Interviewer: The target is the bacterial chemotaxis protein CheW, with this sequence: MNDKIARYMLFNCGERRYAVDVEAVDEISEMLAEHLIPDSPRFLRGVVNIHGKIAALLDLSMYLGTGQVKNGRNLLLLKIPETCLALIVTQMERIIFDDDIIASDPGSSEFEKAVLTLADGRVSLLELNSLVLSIEKALAL

The starting minibinder is: MTFEEIIEKAKENGIDISEMTPVEFIRFAKKEVGDDSKELAEVLKEYYKEVDKEMSYSDFFLAMVLSGLDQEVFEEFFQ

Folding the sequences together gives this model.
Amino acid sequence: MNDKIARYMLFNCGERRYAVDVEAVDEISEMLAEHLIPDSPRFLRGVVNIHGKIAALLDLSMYLGTGQVKNGRNLLLLKIPETCLALIVTQMERIIFDDDIIASDPGSSEFEKAVLTLADGRVSLLELNSLVLSIEKALAL
Amino acid sequence: MTFEEIIEKAKENGIDISEMTPVEFIRFAKKEVGDDSKELAEVLKEYYKEVDKEMSYSDFFLAMVLSGLDQEVFEEFFQ
């Protein structure tokens, strides 16, 4: 059991703070030219080529209904088995360790694994498997 | 390997492909076909004919992207 080395990557989508397990981060890159897909779901803005990987581009704020990422500075390519998905990130923050976490409360939705309380505020820890599955099902409609 | 053979392989595993999401089917087909991008693209073209009344071409393309297919599969699919 490696609870002492479990770490999260923190970032912003719009004005909201999020976290993912650092092991779920494949690559962070600068915002790249995206190819828009006509008639696609608005939360999947298009596709992007990140160093030879073609990934679907998710506007997390649109998907969760909290707004739209207008000024994305980075793309966060997720490392999820058999899935090629990138998040539009307003700003990358930092990596945190277990001992940076003051409190962890249950999430309020299927896409929020937990709400972490840090010294500088709270952050929403994403439930990536539920998020990906939901996006896959949305394409089936 | 053909689309019909993929359907039979799924049935052998107790799975009706109509119960799979498009992403689930694409991943299953990728696993069964292996490294042959042309065969996989042909299987996916036949599959799309079965689902095109329920799924737009744009959504199917996004399902293919989300499934992490090699660029060669896209090149063969769009021929």
């Amino acid at each position: 059991m490696n609870d002492k080395i479990a770490r999260y990557m923190l970032f912003n989508c719009g004005e909201r703070r999020y976290a993912v397990d650092v092991e779920a981060v494949d690559e962070i890159s600068e915002m790249l030219a995206e190819h828009l897909i006509p008639d696609s779901p608005r939360f999947l803005r298009g596709v992007v080529n990140i160093h030879g990987k073609i990934a679907a581009l998710l506007d997390l704020s649109m998907y969760l209904g909290t707004g739209q990422v207008k000024n994305g500075r980075n793309l966060l390519l997720l490392k999820i088995p058999e899935t090629c998905l990138a998040l539009i990130v307003t700003q990358m923050e930092r990596i945190i360790f277990d001992d940076d976490i003051i409190a962890s409360d249950p999430g309020s939705s299927e896409f929020e694994k937990a709400v972490l309380t840090l010294a500088d505020g709270r952050v929403s820890l994403l439930e990536l498997n539920s998020l990906v599955l939901s996006i896959e099902k949305a394409l089936a409609l | 390997m053909t689309f019909e053979e993929i359907i039979e392989k799924a049935k052998e595993n107790g799975i009706d492909i109509s119960e799979m999401t498009p992403v689930e089917f694409i991943r299953f087909a990728k696993k069964e076909v292996g490294d042959d991008s042309k065969e996989l693209a042909e299987v996916l073209k036949e599959y799309y004919k079965e689902v095109d009344k329920e799924m737009s071409y744009s959504d199917f393309f996004l399902a293919m992207v989300l499934s992490g297919l090699d660029q060669e599969v896209f090149e063969e699919f769009f021929q």

Designer: Every structure and outcome here is a prediction; no measured binding data are involved.

Interviewer: The first mutant is A63→V. The binder's A63, in helix 4, only grazes the target's L139. Is the swap tolerated without loss of affinity?

Designer: No, predicted affinity is lost. Valine rests against L139, but the binder's P22, M55 and D59 lose their target contacts. The extra bulk probably props the surfaces apart.

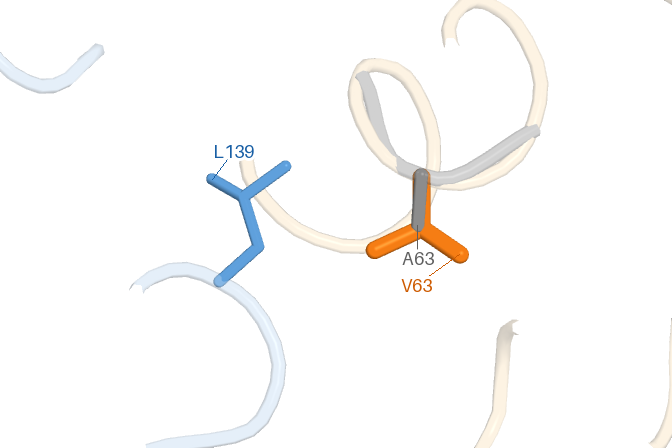
A63→V beside target L139, with the old side chain gray, the new one orange and target residues blue. Here and below, any dashes link polar atoms that lie close in one sampled model; the description keeps to bonds found in a majority of the models.

Interviewer: In helix 2, the binder's R27 hydrogen-bonds to the target's T83 and E82 backbone and forms a salt bridge with E136. How should R27→Y rank against the running best?

Designer: Far below it in predicted binding, and no reliable bound arrangement emerges. Tyrosine presumably cannot replace arginine's charge and hydrogen bonding on this acidic patch.

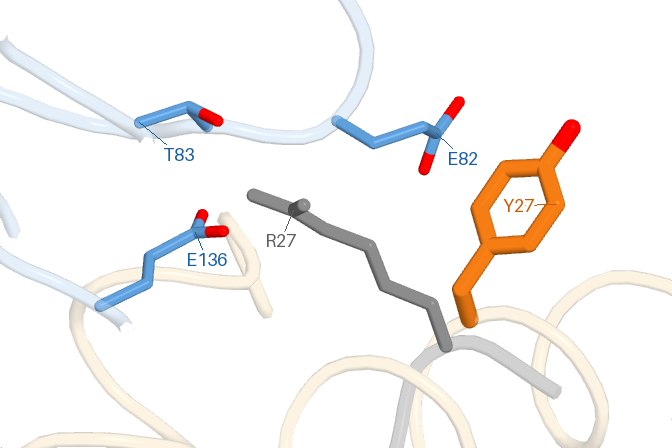
R27→Y with target E82, T83 and E136.

Interviewer: The binder's S67, in helix 4, brushes the target's E82. Evaluate the effect of S67→N.

Designer: Predicted affinity decreases. Asparagine still only brushes E82. The binder gains contacts with the target's L141 and G52, but helix 2 loses links to A140, E136 and T83, suggesting an unfavorable shift.

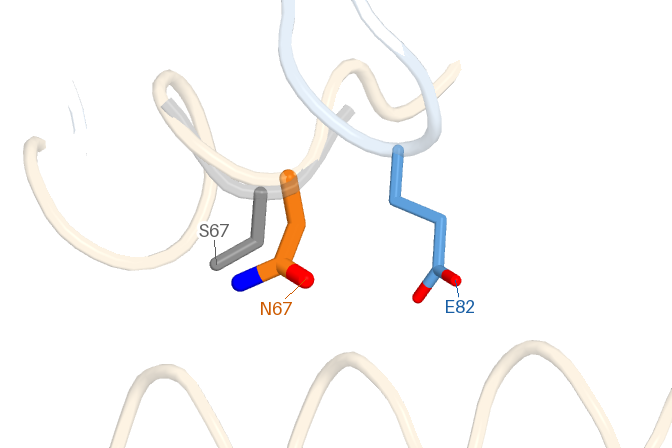
S67→N beside target E82.

Interviewer: The binder's D59, also in helix 4, lies against the target's L139. Is it correct to say D59→N outperforms the running best?

Designer: Correct, as predicted, and it becomes the running best. Asparagine keeps that contact, reaches the target's P41 and hydrogen-bonds to the L139 backbone. A neutral side chain probably suits these nonpolar groups and backbone oxygens better than a negative one.

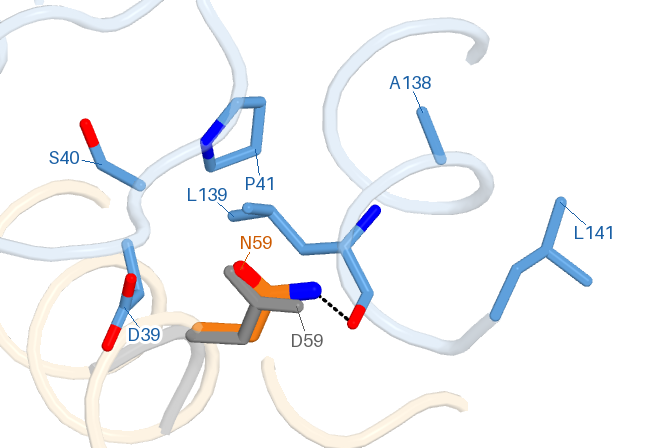
D59→N with target P41, L139 and their neighbors.

Interviewer: The binder's L62, in the same helix, meets the target's S40 and L139. Is L62→I bad news for binding?

Designer: Yes, modelled binding suffers, although isoleucine keeps both contacts and adds the target's I37 and L44. The contacts don't explain the loss; branching next to the backbone may fit this helix less well.

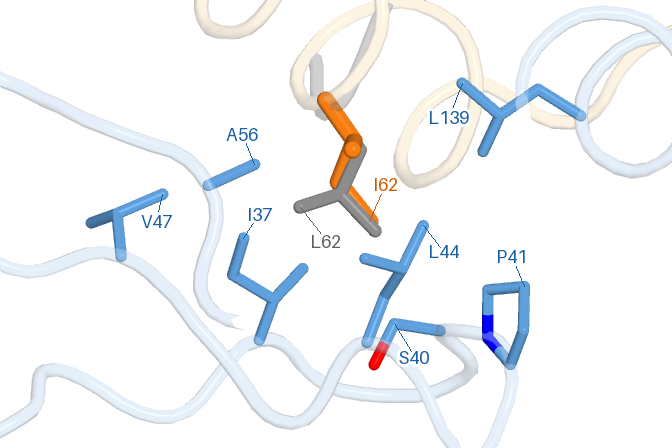
L62→I among target I37, S40, L44 and L139.

Interviewer: Does L62→T, replacing that same leucine, weaken or strengthen binding?

Designer: It greatly weakens predicted binding. Threonine touches the target's L44 and L139 but leaves S40, and the binder's N59 loses P41, while new contacts elsewhere don't compensate. Threonine branches like isoleucine and is also smaller and polar, so it probably fills this oily site poorly.

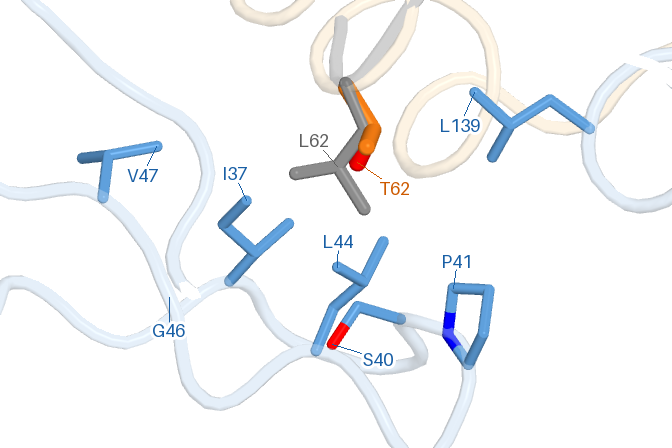
L62→T among target S40, L44 and L139.

Interviewer: Next is E24→Q/V65→A/S67→A. The binder's E24, in helix 2, has no stable contact. In helix 4, V65 covers the target's V47, I54, A55 and A56, and S67 skims E82. Is the combination tolerated?

Designer: Yes, predicted affinity even improves, making this the running best. All the new side chains touch the target lightly: Q24 at L133 and E136, A65 around V47 and A56, and A67 at E82 and T83. The binder's K31 gains a salt bridge with E82 and its F74 meets I54, while N59 leaves P41. Less negative charge and smaller side chains may allow closer seating, but no single swap can take the credit.

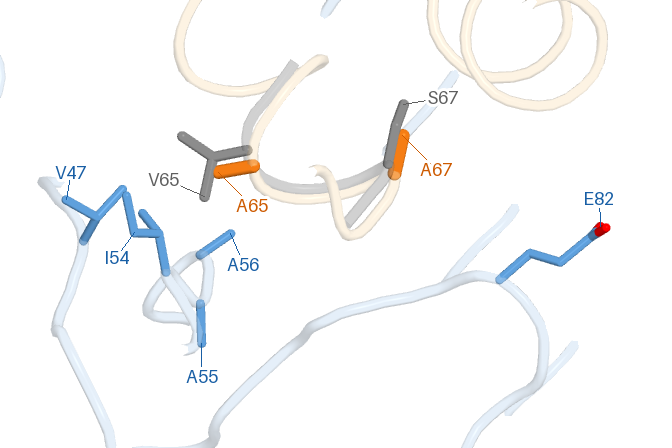
V65→A and S67→A with target V47, I54, A55, A56 and E82.

Interviewer: The binder's K53, in helix 3, has no lasting target contact. Where should K53→E rank?

Designer: About level with the running best in predicted binding, so it isn't kept. Glutamate makes no stable contact either, which probably explains why reversing the charge matters little.

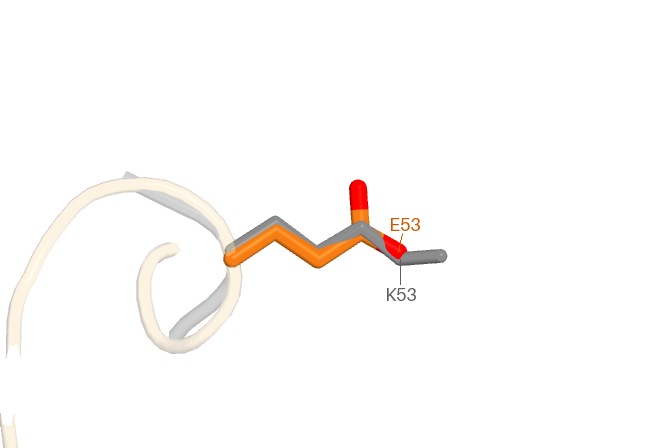
K53→E, with no target residue close enough to draw.

Interviewer: Evaluate R27→Y on the current running best, where the arginine still engages the target's E82, T83 and E136.

Designer: Predicted affinity decreases, though less drastically than on the starting design. Tyrosine leans on E82 without arginine's hydrogen bonds or salt bridge. The binder's K31 loses E82 and its L66 loses E136, despite a new backbone bond from L69 to the target's I54. Again, arginine's polar network seems hard to replace.

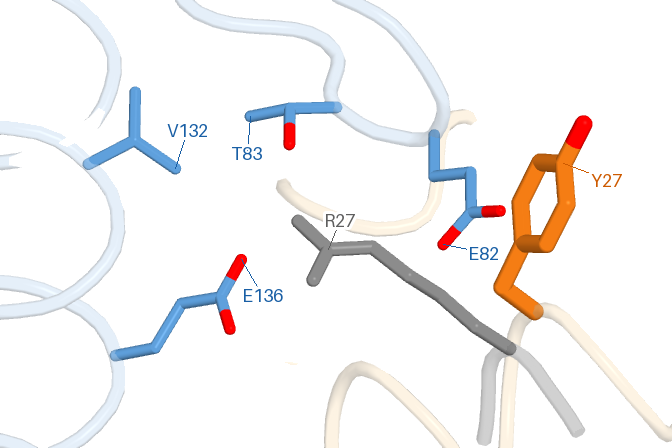
R27→Y with target E82, T83, V132 and E136.

Interviewer: The binder's N59 touches the target's L139 and hydrogen-bonds to its backbone. Would N59→H outperform the running best?

Designer: No, predicted performance is on par, and asparagine stays. Histidine contacts the target's P41 and L139 without the hydrogen bond. Since it too is mostly neutral, shedding aspartate's charge may matter more than that bond.

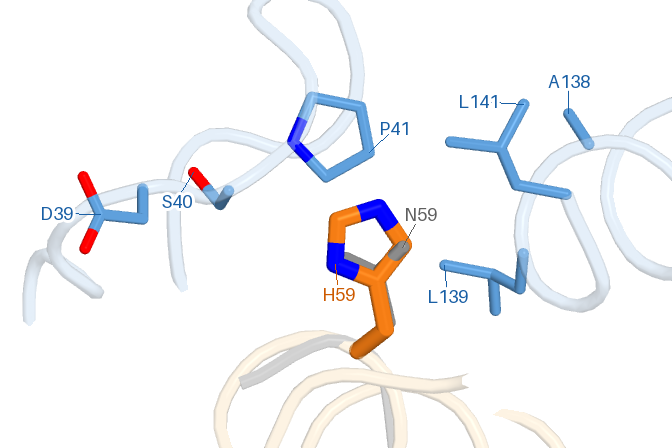
N59→H with target P41, L139 and their neighbors.

Interviewer: The binder's M55, in the loop before helix 4, rests on the target's L139. Is M55→V bad news?

Designer: No, good news: predicted binding rises, and this becomes the running best. Valine sits against the target's A140 instead, and the binder's N59 trades its hydrogen bond for contact with P41. A compact nonpolar side chain may fit the end of the target's helix better than flexible methionine.

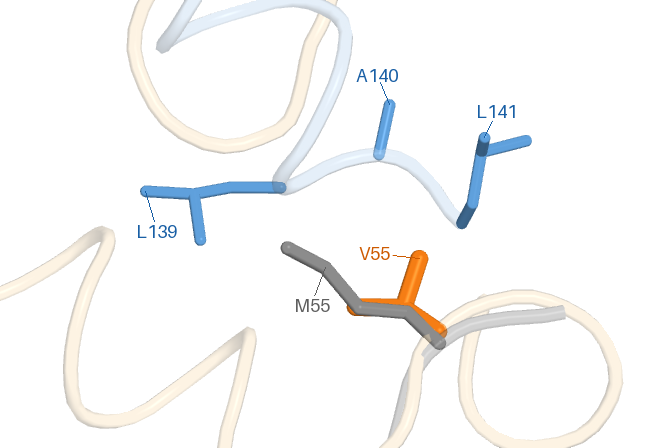
M55→V with target L139, A140 and L141.

Interviewer: The binder's G68, in the loop after helix 4, just reaches the target's C84. Does G68→N weaken or strengthen binding?

Designer: Neither; modelled binding is steady, and glycine stays. Asparagine contacts the target's E82, T83 and C84, and the binder's L62 reaches G46, but N59 loses P41. The gains and costs may cancel.

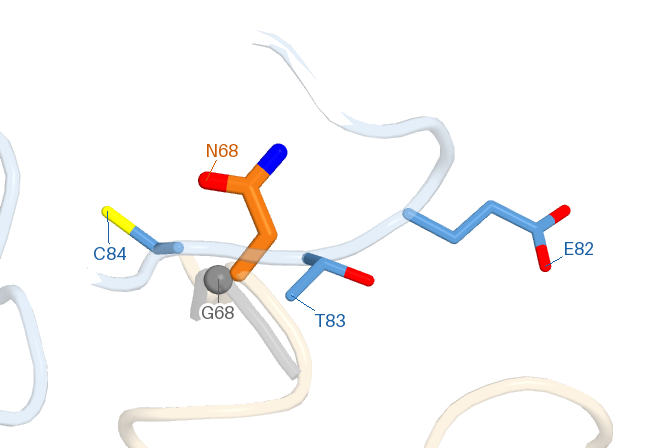
G68→N with target E82, T83 and C84.

Interviewer: Back to the binder's A63, lightly touching the target's L139. Is A63→S tolerated?

Designer: Yes, with predicted affinity about unchanged, so it isn't adopted. Serine touches L139 just as lightly, and is probably small enough to avoid the crowding suspected with valine.

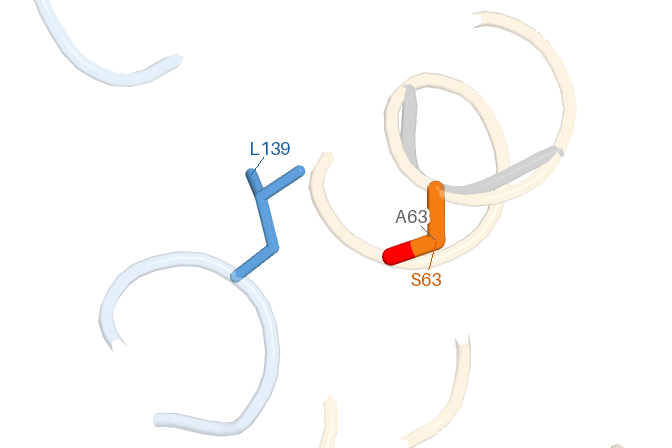
A63→S beside target L139.

Interviewer: The binder's F74, in helix 5, lies against the target's I54. How should F74→P rank?

Designer: Below the running best in predicted binding. Proline holds no target contact, and the binder's A65 and L66 lose A56 and E136 respectively. Removing the ring and distorting the helix could both contribute.

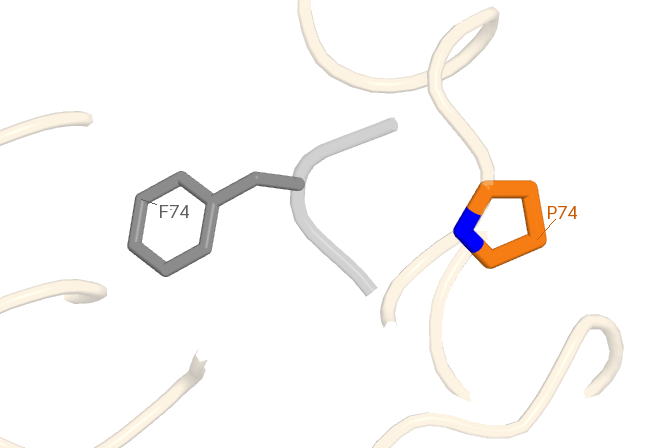
F74→P, with the old binder laid onto the new pose and no target residue close enough to draw.

Interviewer: The binder's I17 sits in a loop with no regular target contact. Evaluate I17→P.

Designer: There is no discernible effect on predicted affinity, and isoleucine stays. Proline doesn't engage the target either, and this loop apparently accommodates its rigidity.

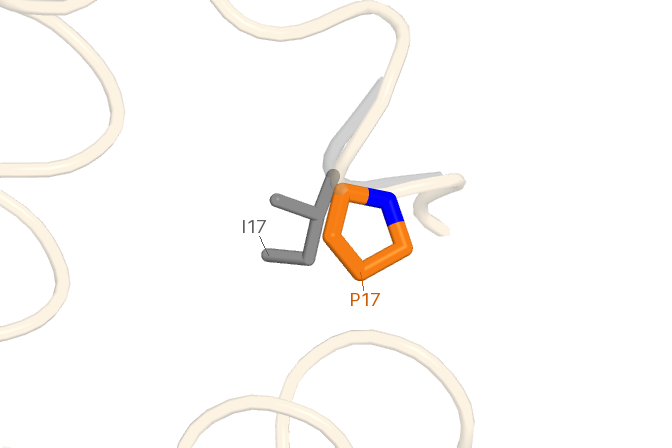
I17→P, with no target residue close enough to draw.

Interviewer: The binder's K31, in helix 2, forms a salt bridge with the target's E82. Is it correct that K31→M outperforms the running best?

Designer: Incorrect; predicted binding is on par, so lysine remains. Methionine gives up the bridge and finds no other partner. That bridge seems dispensable, perhaps because the binder's R27 already engages E82.

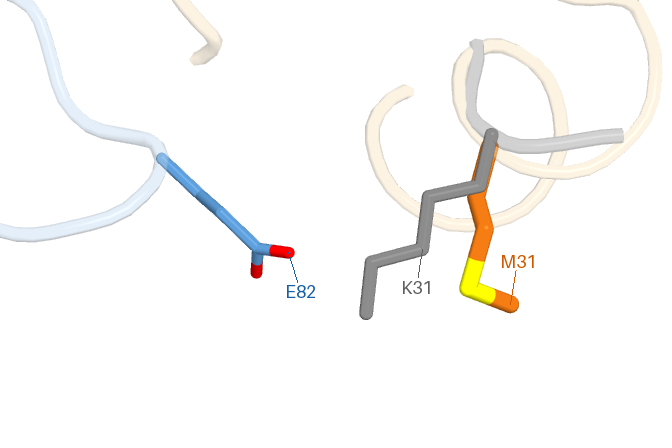
K31→M near target E82.

Interviewer: The binder's V23, in the same helix, sits against the target's E136. Is V23→R bad news?

Designer: Yes, predicted binding suffers badly. The new arginine forms a salt bridge with E136 and hydrogen-bonds to the target's T83 and E82 backbone, but the binder's R27 loses those same hydrogen bonds. Its P22 also leaves A140, and its K30 comes near the target's like-charged K53. The arginines probably compete for one site and shift the binder.

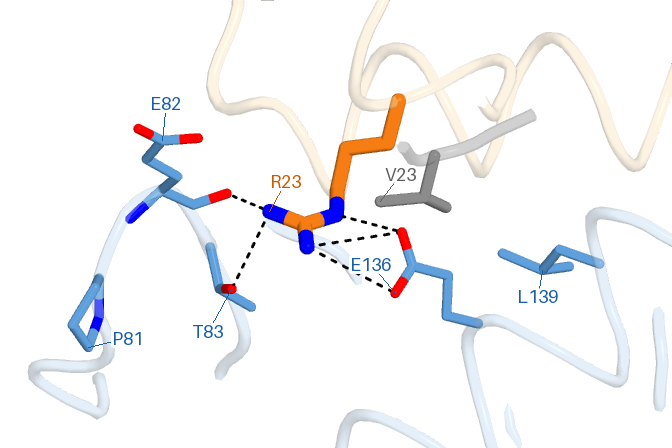
V23→R with target E82, T83, E136 and their neighbors.

Interviewer: The binder's L66, in helix 4, contacts the target's A56, T83, L85 and E136, with a backbone hydrogen bond to C84. Does L66→F weaken or strengthen binding?

Designer: Neither, by prediction, so leucine stays. Phenylalanine keeps all of that and also reaches the target's V132, I135 and L139. The pocket seems to have room for a ring, though the contacts don't explain why nothing is gained.

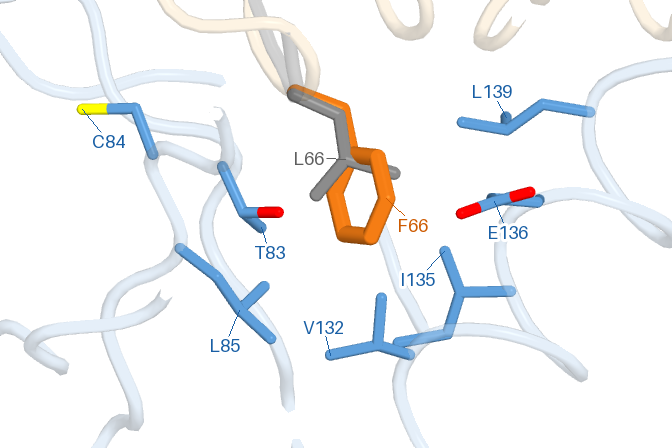
L66→F among target T83, C84, L85, V132, I135, E136 and L139.

Interviewer: Is A63→I tolerated, where the binder's alanine skims the target's L139?

Designer: No, predicted affinity falls. Isoleucine presses against L139 and the binder's N59 regains its hydrogen bond, but N59 loses P41 and V55 loses A140. As with valine, a bulky, branched side chain probably pushes its neighbors off the target.

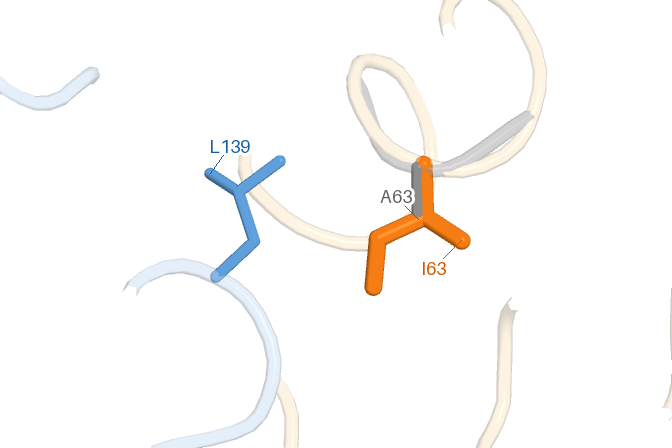
A63→I beside target L139.

Interviewer: Which design is best overall?

Designer: The one carrying E24→Q/M55→V/D59→N/V65→A/S67→A. It is predicted to bind far better than the start, with a confidently modelled interface. Its sequence is: MTFEEIIEKAKENGIDISEMTPVQFIRFAKKEVGDDSKELAEVLKEYYKEVDKEVSYSNFFLAMALAGLDQEVFEEFFQ

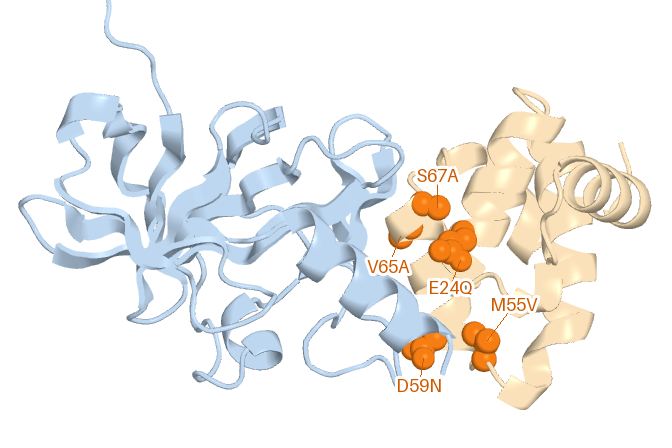
The final complex, with the target pale blue, the binder pale orange and side chains that differ from the start as orange spheres.

Interviewer: What does this target want from a binder?

Designer: The predictions favor a largely nonpolar helix 4 with a polar anchor beside it. The binder's L62 meets the target's S40, L44 and L139, and leucine beats both isoleucine and threonine there. Position 66 takes leucine or phenylalanine against the target's L85, with its backbone bonded to C84. The anchor is the binder's R27, engaging the target's E82, T83 and E136, whereas the salt bridge from K31 appears optional.

Around these, the binder does best with valine at 55, a neutral polar residue at 59, alanine or serine at 63, and phenylalanine at 74 against the target's I54. Glutamine at 24 and alanines at 65 and 67 are supported only as a set. Its F61, on the target's I37 and V47, and its S58, bonded to the P38 backbone, also line the interface but are untested.

The predictions argue against tyrosine at binder position 27, a competing arginine at 23, branched bulk at 63, asparagine at 67 and proline at 74. Extra contacts at one position are a poor guide when they come at the cost of the neighbors' contacts.